# Mutating a nanobody against a bacterial GST N-terminal domain-containing protein

The target is a bacterial GST N-terminal domain-containing protein.

Target sequence: MLDLYILETCPYCKKVMNYMKENGIKFHKFDTINNDNALKLLSIGGKDQVPFLYNEDTDDKIYDSERIIEYLKNLKQD

Starting nanobody, numbered sequentially along the chain: EVQLVESGGGLVKPGGSLRLSCAASGFASDNYIDAWFRQAPGKEREFVSAITRSGKSVYADSVKGRFTISRDNAKNSLYLQMNSLRAEDTAVYYCARFEMTLGGGILVWKRYWGQGTLVTVSS

Folding the sequences together gives this model.
């Protein structure tokens, strides 16, 4: 399960979400406007930075929209 | 004139305890998270612990079971109880507040940092 931590107003978050939707990649959206989700972001990733991708299956933790998109491309190669 | 002021740092032997305090003043919003971060010499600032106003808390793996974060909402104060201290806990500890605010009509997280308090764990 892919968990994406975002703010809806963040252009870099929109870029990642658009990429995932266009490529049929399912994800659970965690909007950090909710303080519980912001706590989870800090606990898992260690930074208050969005977008942040967490892969529950692999424990992979990726910050930065360009790195997230590259990570997702590599997943699709399997 | 918002302020975060840390206190309670010092020199302590391995296995010892310290309690850090952070007094917050001048803040108007009640939509925030308080946190402790630390920065060892030559390293990036790293997450230690965070807490909401309702008391829900999270910890970095390296401090779980040894550190306890708490708030006194009436005093607008944040605490970090540090037990079983190790040499690798040596760092400047920063109090932080992450406040959800409007910046140009868009909701954003605004970060506030204290000046830091030094904790040294040494024989």
């Amino acid at each position: 399960m892919l968990d994406l931590y975002i703010l809806e107003t963040c252009p870099y978050c929109k870029k990642v979400m658009n990429y995932m939707k266009e490529n049929g990649i399912k994800f659970h959206k965690f909007d950090t406007i909710n303080n519980d989700n912001a706590l989870k972001l800090l606990s898992i990733g260690g930074k208050d930075q969005v977008p942040f991708l967490y892969n529950e299956d692999t424990d992979d933790k990726i910050y930065d929209s360009e790195r997230i998109i590259e990570y997702l491309k590599n997943l699709k190669q399997d | 004139e918002v302020q975060l002021v840390e206190s309670g740092g010092g020199l302590v032997k391995p296995g010892g305890s310290l309690r850090l305090s952070c007094a917050a003043s001048g803040f108007a919003s009640d939509n925030y998270i308080d946190a402790w971060f630390r920065q060892a010499p030559g390293k990036e600032r790293e997450f230690v612990s965070a807490i909401t106003r309702s008391g829900k808390s999270v910890y970095a793996d390296s401090v779980k079971g040894r550190f306890t974060i708490s708030r006194d909402n009436a005093k607008n104060s944040l605490y970090l109880q540090m037990n079983s201290l190790r040499a690798e806990d040596t760092a400047v500890y920063y109090c932080a507040r992450f406040e959800m605010t409007l910046g140009g009509g868009i909701l954003v997280w605004k970060r506030y940092w204290g000046q830091g308090t030094l904790v040294t764990v040494s024989s």

All structures and binding outcomes here are computed predictions, not laboratory measurements.

## F98I, R111P

What follows from F98I and R111P in CDR3?

Prediction: The mutant ranks better and becomes the baseline. Ile98 packs against target Leu42 and Asp48, as phenylalanine did. Pro111 gives up arginine's salt bridge and only grazes Asp48. These contacts do not explain the gain, though proline may stiffen the loop.

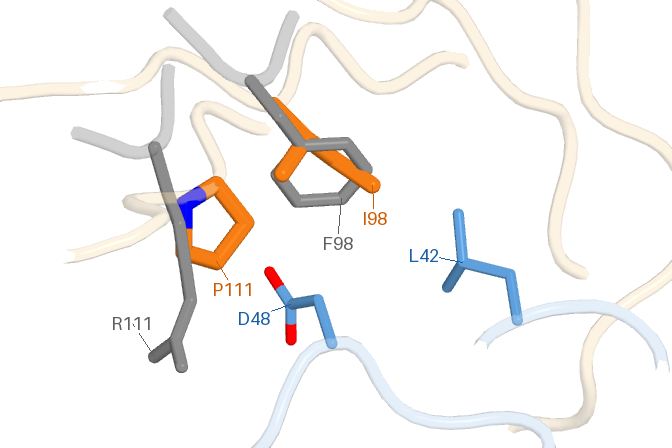
F98I and R111P beside target Leu42 and Asp48, with old side chains gray, new ones orange and target residues blue. Only one of the repeated predictions is pictured each time, with dashes for its possible hydrogen bonds; only those that persist from model to model count as bonds in the text.

## I33V, A50M, S57D, W109Y

How does the nanobody fare with I33V, A50M, S57D and W109Y?

Prediction: It ranks far worse, with no reliable pose. Trp109 had hydrogen-bonded to the backbone of target Thr32 and lain against Thr32, Asn35 and Ala38. Tyrosine may fill that space poorly, or Met50 may crowd target Leu39 and Leu42.

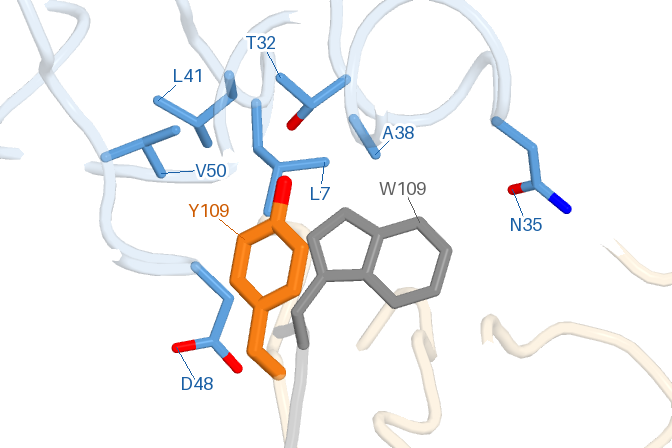
W109Y overlaid on the earlier pose, near target Thr32, Asn35 and Ala38.

## I33V, V58Y, L107D

What do I33V, V58Y and L107D do together?

Prediction: Predicted binding is reduced, and the pose shifts. Val33 loses target Ala38, Tyr58 trades target Ser43 for a hydrogen bond to Asp36, and Asp107 lacks the backbone bond to target Thr9. Binder Lys56 loses its salt bridge to Asp36, and a new bridge elsewhere apparently cannot compensate.

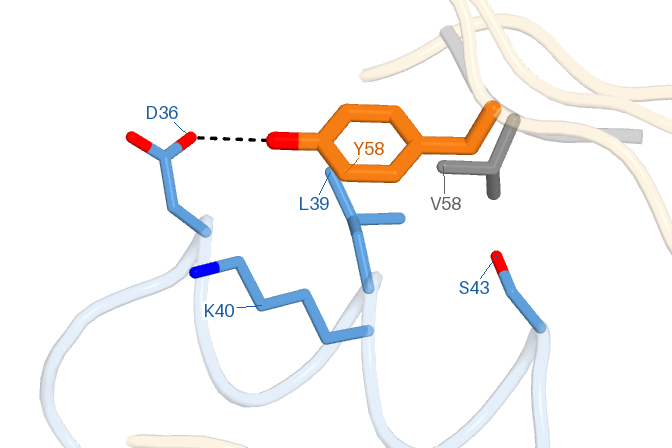
V58Y beside target Asp36, Leu39 and Ser43.

## I33V, I106L

Where does the conservative pair I33V and I106L rank?

Prediction: It ranks worse. Leu106 keeps isoleucine's contacts with target Thr9 and Pro11, but Val33 exchanges target Ala38 and Leu39 for Asn35. Valine is probably too short to cover that hydrophobic patch.

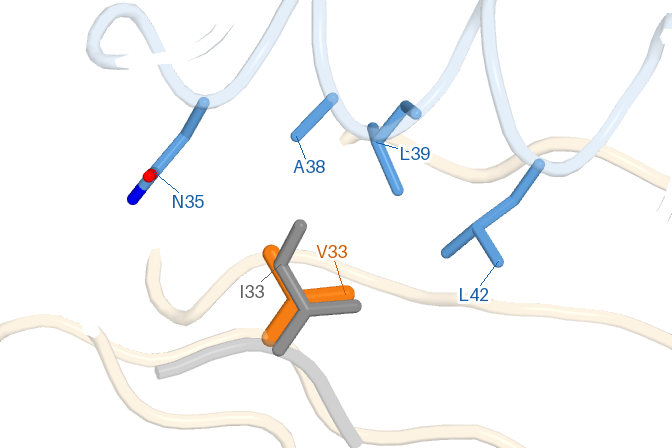
I33V facing target Asn35, Ala38 and Leu39.

## N31R, I33L, T52D, T101I

What is the effect of N31R, I33L, T52D and T101I?

Prediction: Predicted binding is improved, and all four carry forward. Where Asn31 only brushed target Asn35, the longer Arg31 hydrogen-bonds to it and to the backbone of target Ile33. Binder Leu33 adds Asn35 while keeping Ala38 and Leu39. These gains may outweigh placing Asp52, still against Leu39, near the like charge of target Asp36. Position 101 makes no lasting contact.

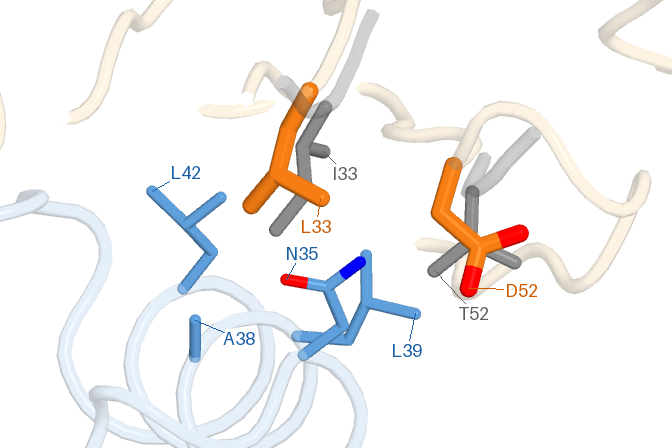
I33L and T52D along target Asn35, Ala38 and Leu39.

## L33Q, I106M, W109M

How do L33Q, I106M and W109M compare with the baseline?

Prediction: Predicted affinity is far lower, and the nanobody cannot be placed reliably. Glutamine brings a polar group to where leucine covered target Ala38 and Leu39, while methionine lacks the ring Trp109 laid against target Thr32. Either could matter, as could replacing Ile106 beside target Pro11.

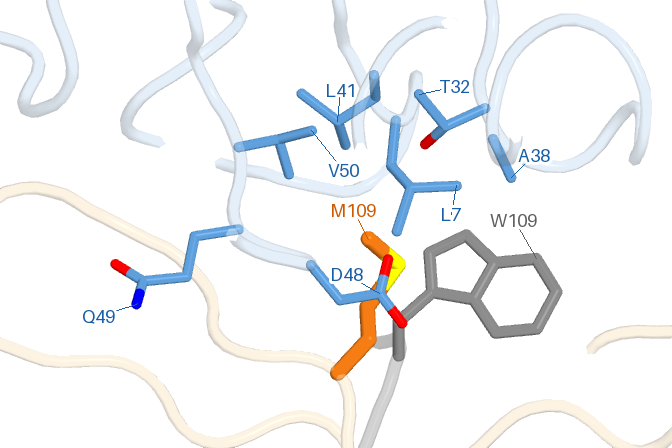
W109M among target Leu7, Thr32 and Ala38.

## D52I, Y59T, W109K, P111N

What happens with D52I, Y59T, W109K and P111N?

Prediction: The mutant ranks worse. Ile52 removes the like-charge pairing, and Lys109 hydrogen-bonds to target Thr32 and forms a salt bridge with Asp48. However, Arg31 loses its hydrogen bonds, tryptophan's bond to the Thr32 backbone disappears, and Asn111 scarcely reaches Asp48. The losses seem to outweigh the friendlier charges.

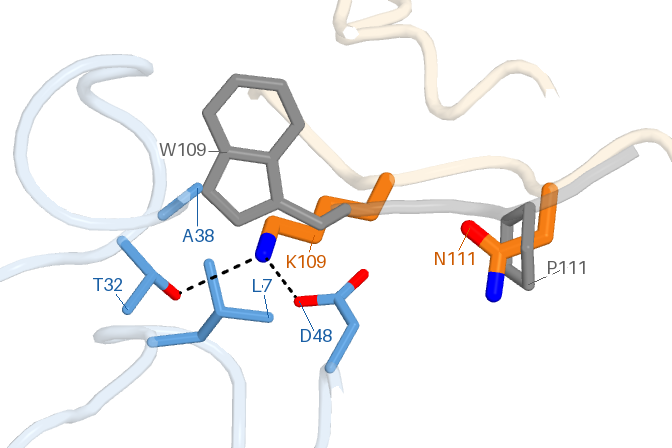
W109K and P111N near target Thr32 and Asp48, with the old binder overlaid on the new pose.

## S57A, G103I, L107G

How do S57A, G103I and L107G affect the design?

Prediction: Modelled binding is reduced. Positions 57 and 103 still make no steady contact, and Gly107 keeps the backbone bond to target Thr9. Yet hydrogen bonds from Arg31 to target Asn35 and from Trp109 to target Thr32 are lost, perhaps because glycine loosens CDR3.

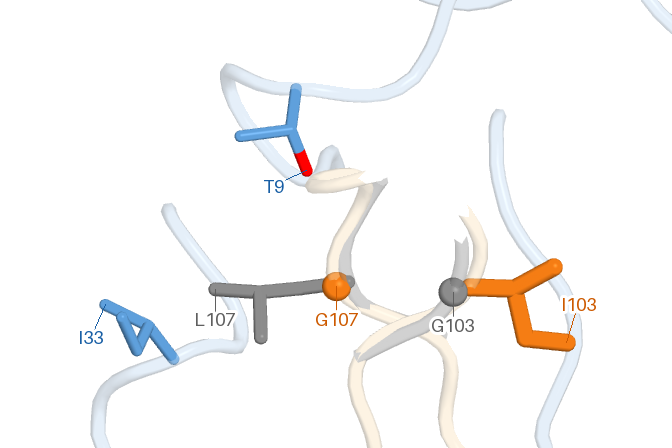
L107G and G103I with target Thr9 and Ile33.

## M100L, L102R, K110R

What comes of M100L, L102R and K110R?

Prediction: Predicted affinity is higher, making this the baseline. Leu100 rests on target Leu7 as methionine did, and binder Leu107 and Trp109 now join it. Arg102 has no lasting contact and Arg110 still only skims target Asp48, so the hydrophobic cluster is the likeliest explanation.

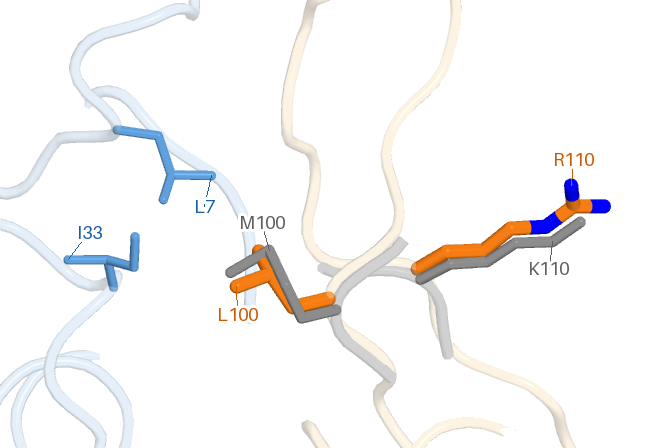
M100L and K110R with target Leu7 and Ile33.

## A28T, K56S, I98F, I101V

Where do A28T, K56S, I98F and I101V leave the design?

Prediction: It ranks worse. Ser56 forfeits lysine's salt bridge to target Asp36 and most of its packing. Phe98 keeps isoleucine's partners, but Pro111 leaves target Asp48 and Trp109 loses its bond to the target's Thr32 backbone. Positions 28 and 101 make no steady contact, so probably matter less.

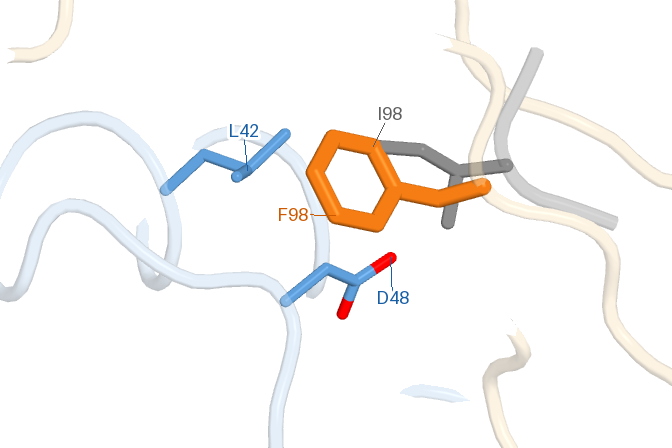
I98F beside target Leu42 and Asp48.

## L100F, I106Q

How does the pair L100F and I106Q fare?

Prediction: Expected affinity is lower. Gln106 still meets target Pro11, and Phe100 reaches target Ile33 as well as Leu7. But binder Leu107 and Trp109 come off Leu7, and the backbone bond to target Thr9 breaks. The bulkier ring may displace its neighbors.

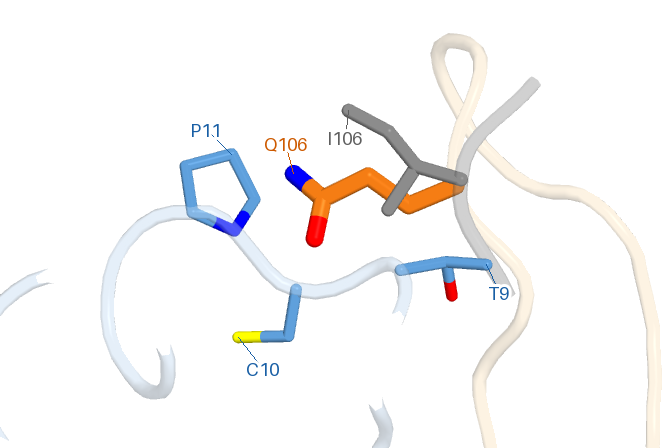
I106Q beside target Thr9, Cys10 and Pro11.

## L100I, I106P, L107G, R110I

What results from L100I, I106P, L107G and R110I?

Prediction: Predicted binding is greatly reduced. Pro106 retains target Pro11, but Ile100 hardly reaches target Leu7, and Gly107 and Ile110 disengage. Trp109 gains target Leu41, Leu42 and Asp48 while losing its bond to the Thr32 backbone. The cluster around Leu7 appears to unravel.

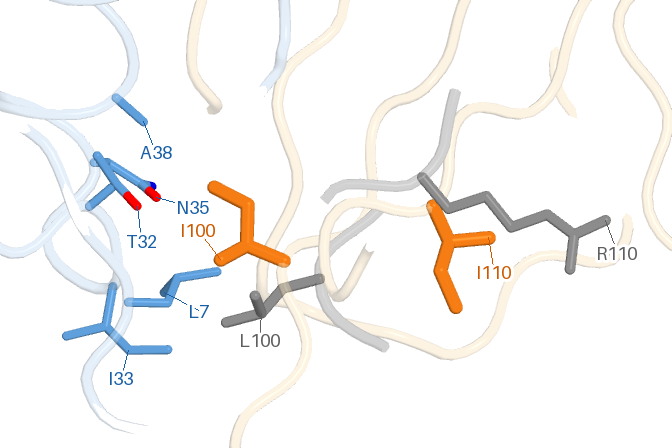
L100I and R110I with target Leu7, Thr32 and Ile33.

## L33I, G105F, V108I

How does a mutant with L33I, G105F and V108I rank?

Prediction: It ranks worse. Binder Ile33 keeps target Ala38 and Leu39 but misses Asn35, suggesting that leucine's shape fits better. Positions 105 and 108 remain marginal despite their added bulk, and Leu107 slips off target Leu7.

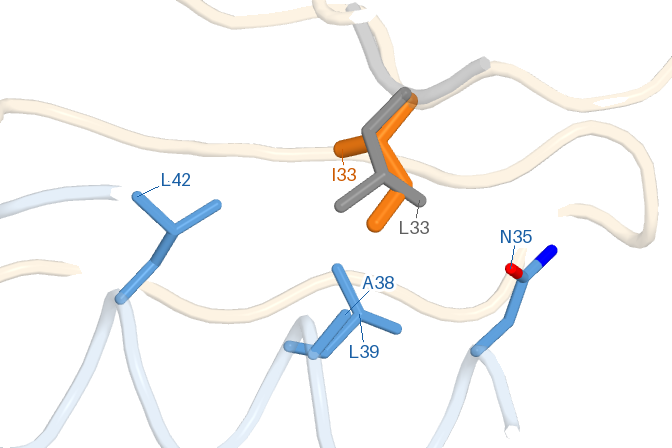
L33I facing target Asn35, Ala38 and Leu39.

## R31L, A50Y, P111R

What do R31L, A50Y and P111R bring?

Prediction: Computed binding is sharply reduced, with no dependable pose. Leucine's side chain cannot replace Arg31's hydrogen bond to the target's Ile33 backbone, and Tyr50 may crowd target Leu39 and Leu42. Arg111 was accommodated in the starting design, making it a less likely sole cause.

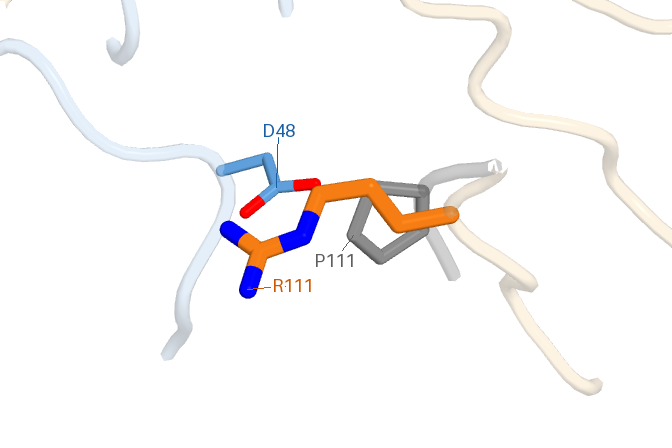
P111R overlaid on the earlier pose, beside target Asp48.

## D52L, V58F, L100I, L107H

How does the design respond to D52L, V58F, L100I and L107H?

Prediction: It ranks far worse, and its placement is uncertain. Asp52 and Val58 had rested on target Leu39, and Leu100 and Leu107 on target Leu7. Reshaping both patches together may be too disruptive, but no single mutation can be blamed.

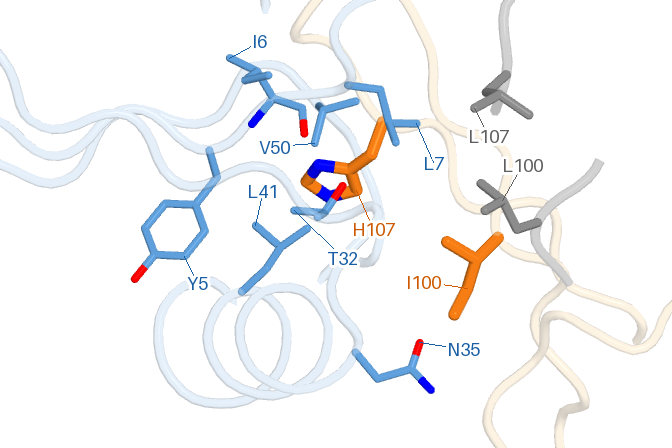
L107H and L100I overlaid on the earlier pose, near target Leu7 and Thr32.

## R31E, D52N, L107V

What is expected of R31E, D52N and L107V?

Prediction: Predicted affinity is much lower. Asn52 gains a hydrogen bond to target Asn35, but Glu31 loses contact, plausibly because it cannot donate arginine's bond to the target backbone. Val107 keeps its bond to target Thr9, yet positions 100, 107 and 109 all leave target Leu7, and Ile106 leaves target Pro11.

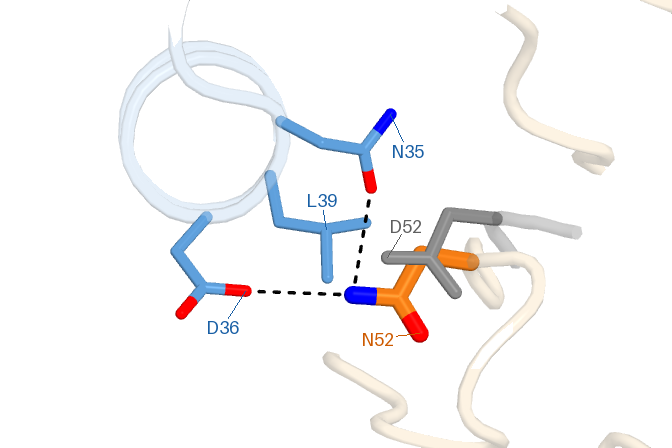
D52N beside target Asn35, Asp36 and Leu39.

## I106W, V108M, W109T

What changes with I106W, V108M and W109T?

Prediction: The mutant ranks far worse and has no trustworthy pose. Threonine is probably too small to span target Leu7, Thr32 and Ala38 as Trp109 did, though the changes at 106 and 108 may contribute.

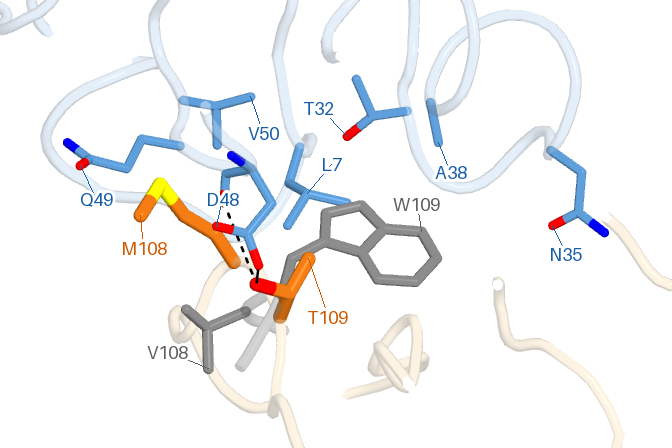
W109T and V108M near target Leu7, Thr32 and Ala38.

## The resulting design

The best design carries N31R, I33L, T52D, F98I, M100L, T101I, L102R, K110R and R111P. It ranks far better than the start, and its predicted interface is moderately confident.

Final sequence: EVQLVESGGGLVKPGGSLRLSCAASGFASDRYLDAWFRQAPGKEREFVSAIDRSGKSVYADSVKGRFTISRDNAKNSLYLQMNSLRAEDTAVYYCARIELIRGGGILVWRPYWGQGTLVTVSS

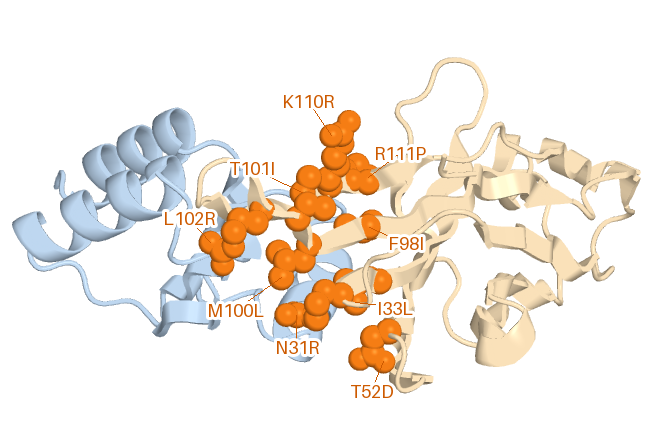
The final complex, with the target pale blue, the binder pale orange and mutated side chains as orange spheres.

## What this target wants

Because mutations always came in groups, preferences at single positions are inferences.

Along the target helix from Asn35 to Ser43, the predictions favor hydrophobic packing by binder Leu33, Phe47, Val58 and Ile98. At its edge they favor a long hydrogen-bond donor, Arg31, toward the backbone of target Ile33, and a positive Lys56 opposite target Asp36.

Against the target's loops, they favor binder Leu100, Leu107 and Trp109 gathered around Leu7, with the tryptophan also hydrogen-bonded to Thr32. Binder Ile106 and Pro111 add packing against target Pro11 and Asp48, respectively.

The changes to avoid are those that recur only in worse-ranking mutants: replacing Trp109, Leu107 or Ile106, shortening position 33 to valine, and enlarging Ala50. A new salt bridge or hydrogen bond does not by itself promise higher predicted affinity when established contacts are lost.